# Editing a nanobody against fluoroacetyl-CoA thioesterase

The target is a bacterial fluoroacetyl-CoA thioesterase. The binding site consists mainly of β-strands that mix charged and hydrophobic side chains, together with a proline-rich loop near the N-terminus.

Target sequence: MVDFARYIPPDASAETQRRVSKAMSVNPPRRPGGEVLSTPALVLVMERTCVRACQRYLPPGFTTVGYHLDVRHLAPLRMGEVVRVRARLEALEGNKLTFQVEAFGPNGQKIGEGIHRRAIIPIKG

Starting nanobody: QVQLVESGGGLVQAGGSLRLSCAASGRTFSILGMGWFRQAQGKEREFVATIRWILDRTYYTNSVKGRFTISRDDATNTVYLQMNSLKPEDTAIYYCAARVRYSSRGFKSPDFYDYWGQGTQVTVSS

Modelled complex:
């Protein structure tokens, strides 16, 4: 097995920012101006941020696939507001990666947090 | 670049309680987890408890499970160890530790903690 720890730096991390779009939003009460970031959209930004934290370090011919999420959606974020997501690698066990991930809104309010796990796999034709 | 300061140690009778504190300062945004280790006279430093910085997942060594509780206060970057039903065999120097790097092995080894406090003595008399 490839020793992936030789490639991935000890502080592997990433941040992303996204303005909450209508496509990322839900408005179940159907109130004017009631659009808020959906949980699935939050989770997608979190997952993409984890990929960003490790993808560029992988040796040639490898990628990752996600297989576990444990996420808390702690506060709403309105359409038009910016979500900032930070992912930090916490464990690398064989080919398995575990990330701590956090999401923040305006004024640094935490809107979500969780753990995401990915497996490193070969890119085989 | 992370500094850890322990407090709360002392002398207590068997069956008593103590609460240890560990205040973190410096680059605390980099912390992935914090824990407690202890070292009794003439023995190796051993794992006691750890807490993950996200979701507050906790782990304990078997001999303290049910008696000790690790917790954190995010606002103050402080980790606590509430020690109840203390026994003479809990007598040791207790060290706070923090990790800022990923682990390729479990969180119970001291080798995977990057920063350490100076230690605080806990003495449990019979």
């Amino acid at each position: 097995m490839v020793d992936f720890a030789r490639y991935i730096p000890p502080d592997a991390s990433a941040e992303t920012q996204r303005r909450v779009s209508k496509a990322m939003s839900v408005n179940p009460p159907r109130r004017p101006g009631g659009e808020v970031l959906s949980t699935p959209a939050l989770v997608l930004v979190m997952e993409r941020t984890c990929v960003r934290a490790c993808q560029r370090y992988l040796p040639p011919g490898f990628t990752t696939v996600g297989y576990h999420l444990d996420v808390r959606h702690l506060a709403p974020l309105r359409m038009g507001e910016v979500v900032r997501v930070r992912a930090r690698l916490e464990a690398l066990e064989g080919n398995k990666l575990t990330f701590q991930v956090e999401a923040f809104g305006p004024n640094g309010q935490k809107i979500g947090e969780g753990i995401h796990r990915r497996a490193i796999i070969p890119i085989k034709g | 670049q992370v500094q850890l300061v322990e407090s709360g140690g002392g002398l207590v009778q068997a069956g008593g309680s103590l609460r240890l504190s560990c205040a973190a300062s410096g680059r605390t945004f980099s912390i992935l987890g914090m824990g407690w280790f202890r070292q009794a006279q003439g023995k190796e430093r051993e794992f006691v408890a750890t807490i993950r910085w996200i979701l507050d997942r906790t782990y304990y060594t078997n001999s303290v499970k049910g008696r000790f509780t690790i917790s954190r206060d995010d606002a103050t970057n402080t980790v606590y160890l509430q020690m109840n039903s203390l026994k003479p065999e809990d007598t040791a120097i207790y060290y706070c530790a923090a990790r800022v790097r990923y682990s390729s092995r479990g969180f119970k080894s001291p080798d995977f903690y990057d920063y350490w406090g100076q230690g605080t003595q806990v003495t449990v008399s019979s």

All structures and binding effects here are computed, so experiments might show something different. Residues are numbered sequentially along each chain, without an antibody numbering scheme. Each step is compared with the parent sequence, the best design up to that point.

## Step 1: Leu32Glu

Leu32, in the binder's CDR1, rests against target Arg88, Glu90 and Gln100 and makes a backbone hydrogen bond to Gln100. With glutamate here, predicted binding is greatly reduced. No reliable complex emerges, probably because a hydrophobic contact gives way to a negative charge beside Glu90.

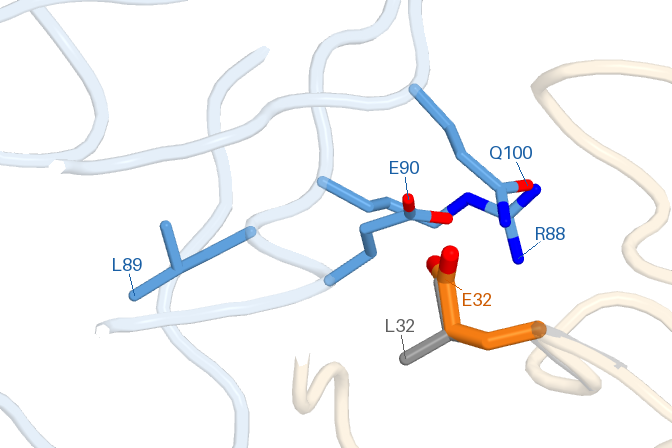
Leu32Glu is overlaid on the parent pose, with the old side chain gray, the new one orange, and target Arg88, Glu90 and Gln100 blue. Throughout, dashed lines are the polar contacts of just the one model drawn; the text follows the consensus of the predictions, so the two can differ.

## Step 2: Arg101Gln

Glutamine replaces CDR3 Arg101, which lies against target Pro10. Predicted binding is essentially unchanged, and the parent sequence stays. Gln101 still touches Pro10, suggesting that this contact needs no positive charge. Elsewhere, binder Leu32 loses contact with target Glu90.

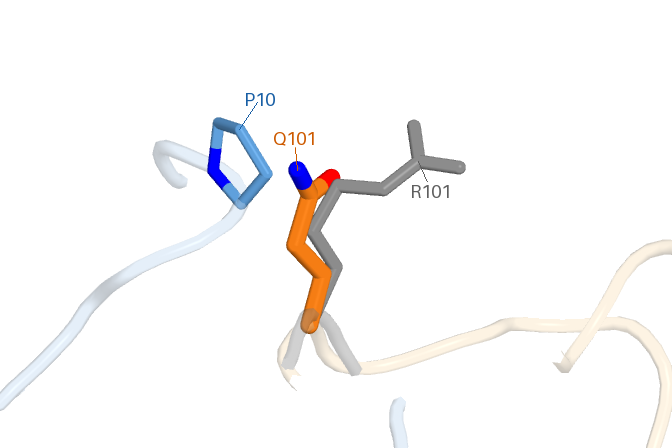
Arg101Gln is shown with target Pro10.

## Step 3: Arg52Phe

CDR2 Arg52 forms a salt bridge with target Glu90, touches Ile115 and sits near the like charge of Arg117. The phenylalanine variant is far inferior by the score and cannot be placed reliably. Losing the salt bridge may outweigh any relief from repulsion.

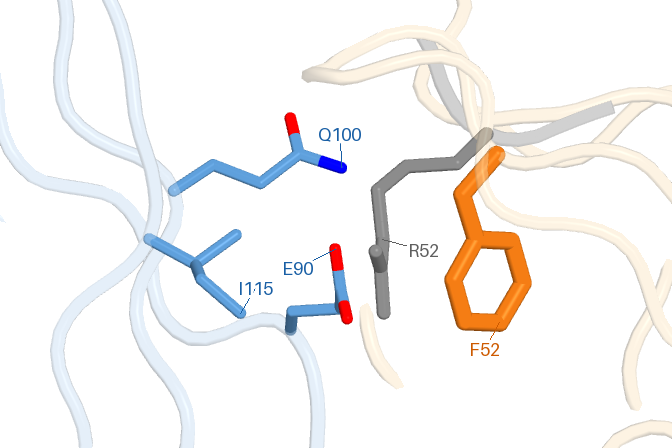
Arg52Phe appears with target Glu90, Gln100 and Ile115.

## Step 4: Leu32Val

Valine shortens binder Leu32, the side chain against target Arg88, Glu90 and Gln100. Predicted binding is sharply reduced, and the pose is uncertain. Taken with the glutamate result, this suggests that leucine's reach and shape matter alongside its hydrophobicity.

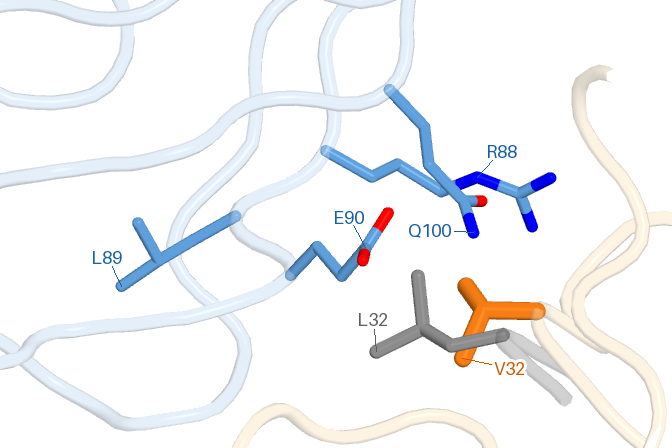
Leu32Val is drawn with target Arg88, Glu90 and Gln100.

## Step 5: Ser30His and Tyr102Phe

CDR1 Ser30 only grazes target Arg88. CDR3 Tyr102 nestles against target Ile8 to Pro10 and Leu89 to Leu92, hydrogen bonding to the backbones of Ile8 and Pro10. The double variant is much inferior by the score and yields no dependable structure. Phenylalanine lacks the hydroxyl that bonds to Ile8, a plausible cause, but the histidine could also be responsible.

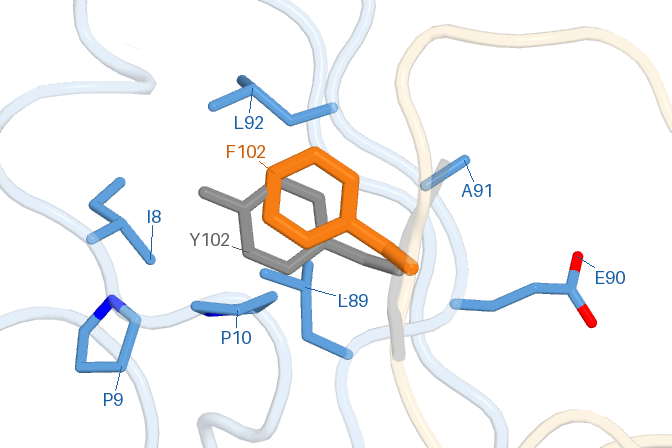
Tyr102Phe appears with target Ile8 to Pro10 and Leu89 to Leu92.

## Step 6: Phe29Leu and Arg52Lys

CDR1 Phe29 makes a backbone hydrogen bond to target Arg88, while binder Arg52 pairs with target Glu90. After both edits, predicted binding is greatly reduced, leaving the contacts unresolved. Lysine keeps the charge but may lack the reach and geometry of arginine, although its effect cannot be separated from the leucine's.

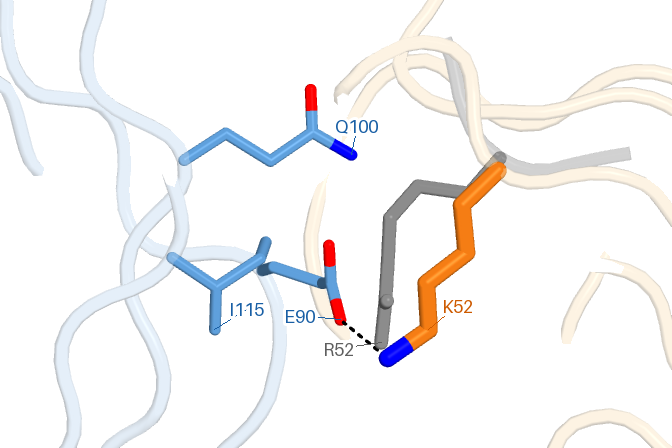
Arg52Lys is shown with target Glu90, Gln100 and Ile115.

## Step 7: Phe107Ala

CDR3 Phe107 has no persistent contact with the target. The alanine variant is superior by the score and becomes the parent sequence. Ala107 makes no lasting contact either, but binder Arg99 gains a hydrogen bond to the backbone of target Glu90, and binder Arg57 approaches the like charge of target Arg117. Removing the ring may help indirectly by letting CDR3 settle differently.

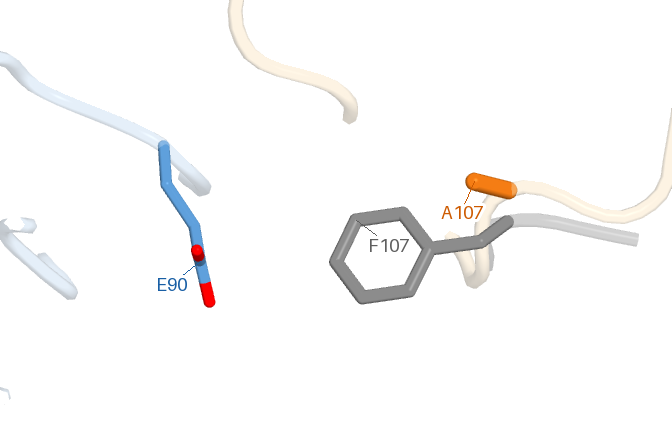
Phe107Ala is drawn with target Glu90.

## Step 8: Phe29Asp

Aspartate replaces binder Phe29, whose contact is a backbone hydrogen bond to target Arg88. Predicted binding is improved, and the edit joins Phe107Ala in the parent sequence. Asp29 keeps that bond and adds a backbone hydrogen bond and a salt bridge to target Arg86. This charge pairing probably explains the gain, perhaps helped by binder Arg57 moving away from target Arg117.

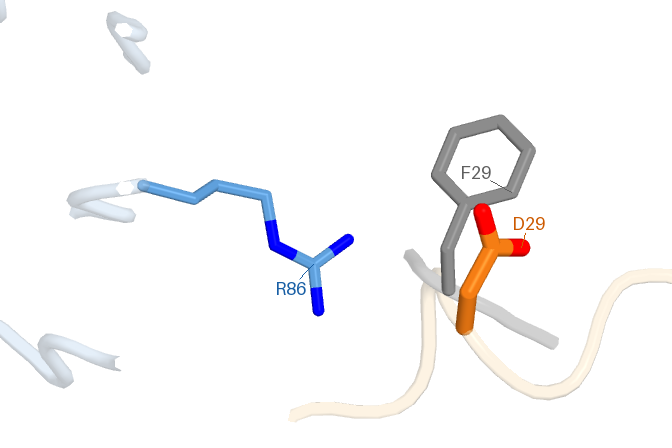
Phe29Asp appears with target Arg86.

## Step 9: Arg101Val

Binder Arg101, still against target Pro10, now becomes valine. By the score this variant is far inferior, and it has no trustworthy pose. Since glutamine is tolerated in the earlier parent sequence, the position may need a longer side chain without valine's branching near the backbone.

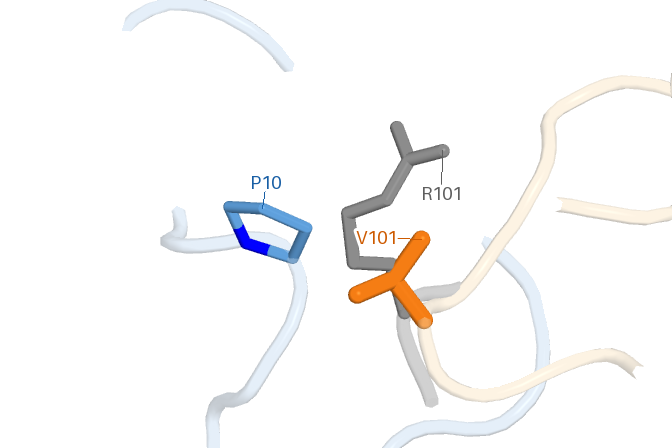
Arg101Val is shown with target Pro10.

## Step 10: Asp56Gly and Ser103Lys

CDR2 Asp56 makes no consistent target contact, whereas CDR3 Ser103 forms main-chain hydrogen bonds with the backbones of target Glu90 and Leu92. With glycine and lysine in their places, predicted binding is improved, and both edits are carried forward.

Lys103 preserves those bonds, adds a salt bridge to target Glu90 and leans on Ala91. Gly56 gains no steady contact. The lysine offers the more visible explanation, but neither edit is tested alone.

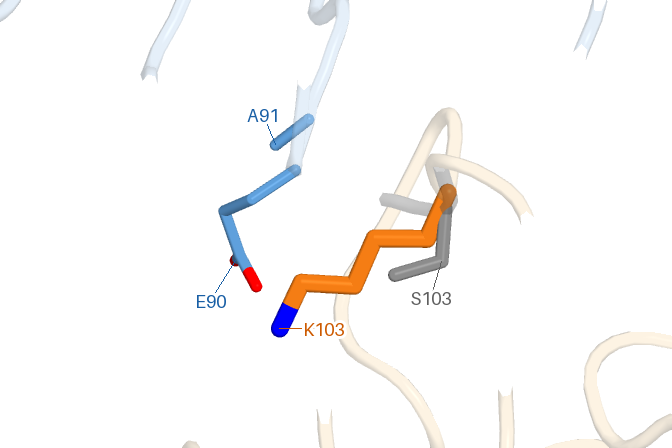
Ser103Lys is drawn with target Glu90 and Ala91.

## Step 11: Arg99His

CDR3 Arg99 holds target Glu90 through a salt bridge and a hydrogen bond to its backbone. The histidine variant is inferior by the score and is set aside.

His99 keeps the hydrogen bond and touches Glu90 but forms no salt bridge. Binder Lys103 also loses its bridge and its contact with target Ala91. Binder Arg52, which only packs against Glu90 in this parent sequence, regains its bridge, and binder Leu55 adds a backbone hydrogen bond to target Glu113. These gains apparently cannot offset the charge pairs lost from CDR3.

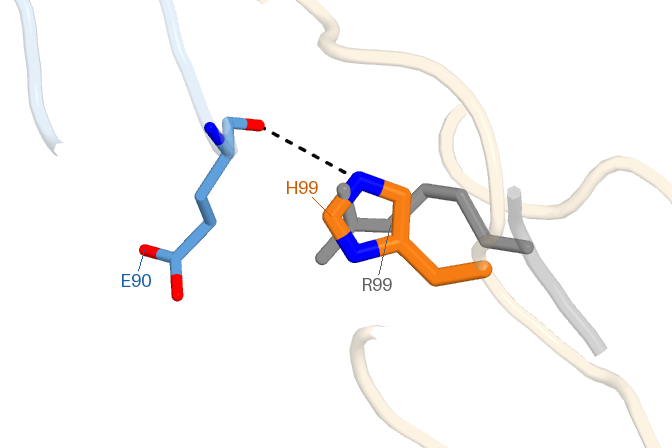
Arg99His appears with target Glu90.

## Step 12: Arg52His

Binder Arg52 lies against target Glu90 and Ile115, near Arg117. With histidine, predicted binding is strongly reduced and no convincing complex forms. Arg52 has no salt bridge to lose in this parent sequence, so its length and shape may be what all the tested replacements lack.

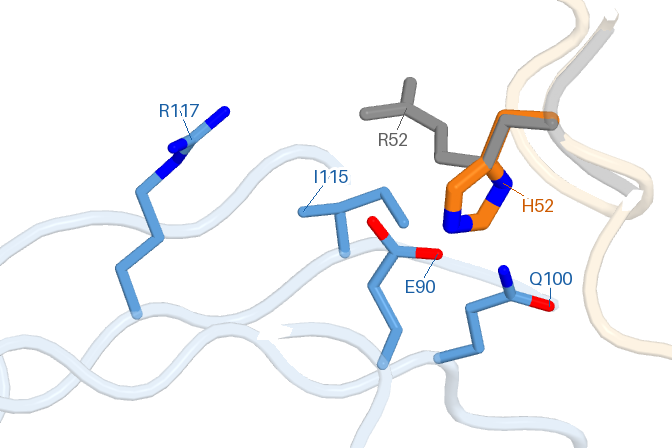
Arg52His is overlaid on the parent pose with target Glu90, Gln100, Ile115 and Arg117.

## Step 13: Ile54Trp and Gly106Tyr

CDR2 Ile54 fits against target Gln100, Glu102 and Glu113 to Ile115, while CDR3 Gly106 just brushes target Glu93. The variant with both aromatic residues is far inferior by the score, and its placement is unreliable. Either ring could crowd the interface, and losing glycine could also strain CDR3.

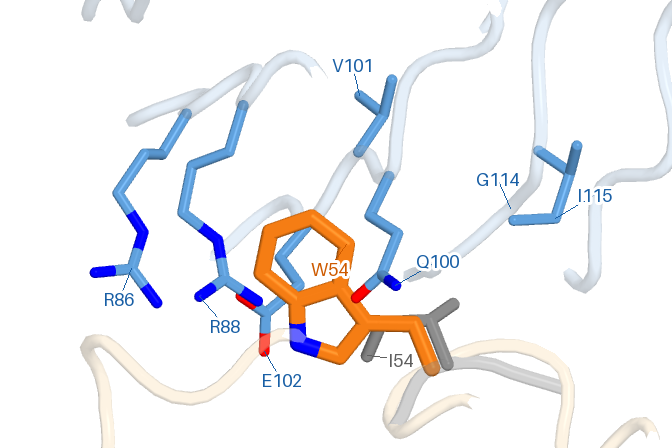
Ile54Trp is overlaid on the parent pose with target residues including Gln100, Glu102, Gly114 and Ile115.

## Step 14: Ile54Tyr and Leu55Arg

Binder Ile54 and Leu55 both cover target Glu113 to Ile115, and Leu55 also reaches target Asp70 and Arg72. With tyrosine and arginine, predicted binding is greatly reduced, and no clear pose results. A bulky ring may fit poorly, or the new arginine may be repelled by Arg72.

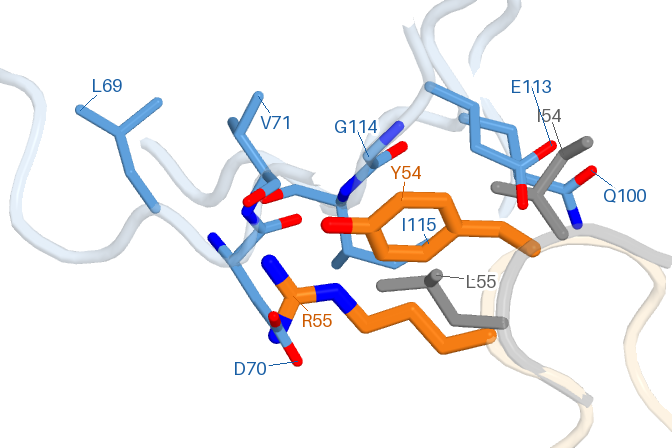
Ile54Tyr and Leu55Arg are overlaid on the parent pose with target Asp70, Gln100 and Glu113 to Ile115.

## Step 15: Tyr102Val and Lys103Tyr

Binder Tyr102 spans the target's proline-rich loop and the strand carrying Glu90, with which binder Lys103 pairs. This double variant proves much inferior by the score, and its contacts cannot be assigned. Valine probably cannot fill the tyrosine's space, and Tyr103 cannot form a salt bridge, but their separate costs are unknown.

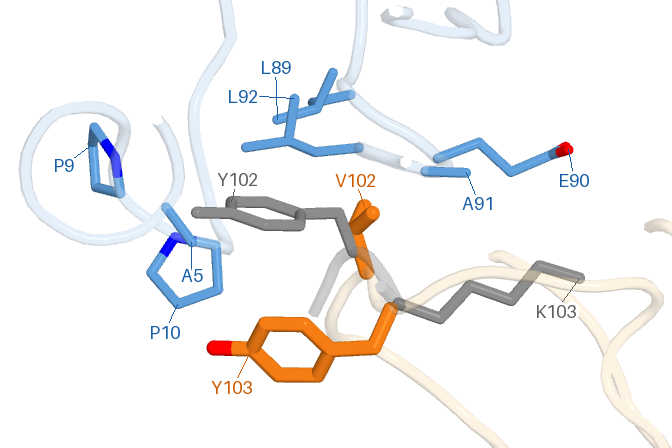
Tyr102Val and Lys103Tyr appear with target Ala5, Pro9, Pro10 and Leu89 to Leu92.

## The final design: Phe29Asp, Asp56Gly, Ser103Lys and Phe107Ala

The design from step 10 is the best overall. Its interface is modelled with confidence, and predicted binding is greatly improved over the start.

Final sequence: QVQLVESGGGLVQAGGSLRLSCAASGRTDSILGMGWFRQAQGKEREFVATIRWILGRTYYTNSVKGRFTISRDDATNTVYLQMNSLKPEDTAIYYCAARVRYKSRGAKSPDFYDYWGQGTQVTVSS

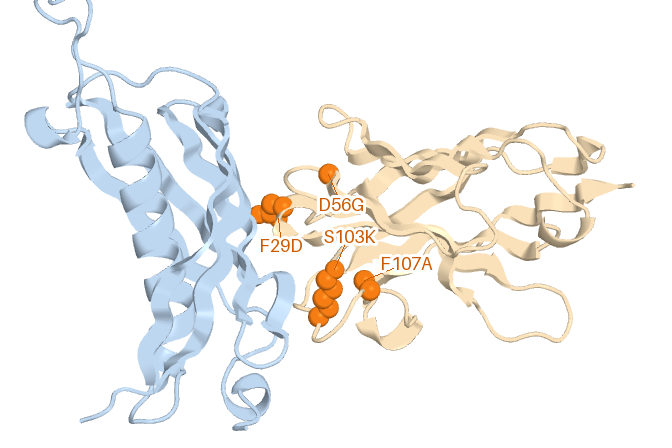
The whole complex shows the target in pale blue and the binder in pale orange, with the edited side chains as orange spheres.

The predictions favor a binder that meets target Glu90 with positive side chains at positions 99 and 103, and target Arg86 with aspartate at 29. Around these charge pairs, they favor leucine at binder positions 32 and 55, isoleucine at 54, arginine at 52, and tyrosine at 102 to span loop and strand. Some of these preferences, namely those at 54, 55, 102 and 103, rest only on paired edits. Binder position 101 accepts arginine or glutamine, and alanine is preferred to phenylalanine at 107.

The predictions argue against glutamate at binder position 32, valine at 32 or 101, and replacing Arg52 or Arg99. Less certainly, they also disfavor aromatic bulk at 54 and the loss of Tyr102's hydroxyl or ring.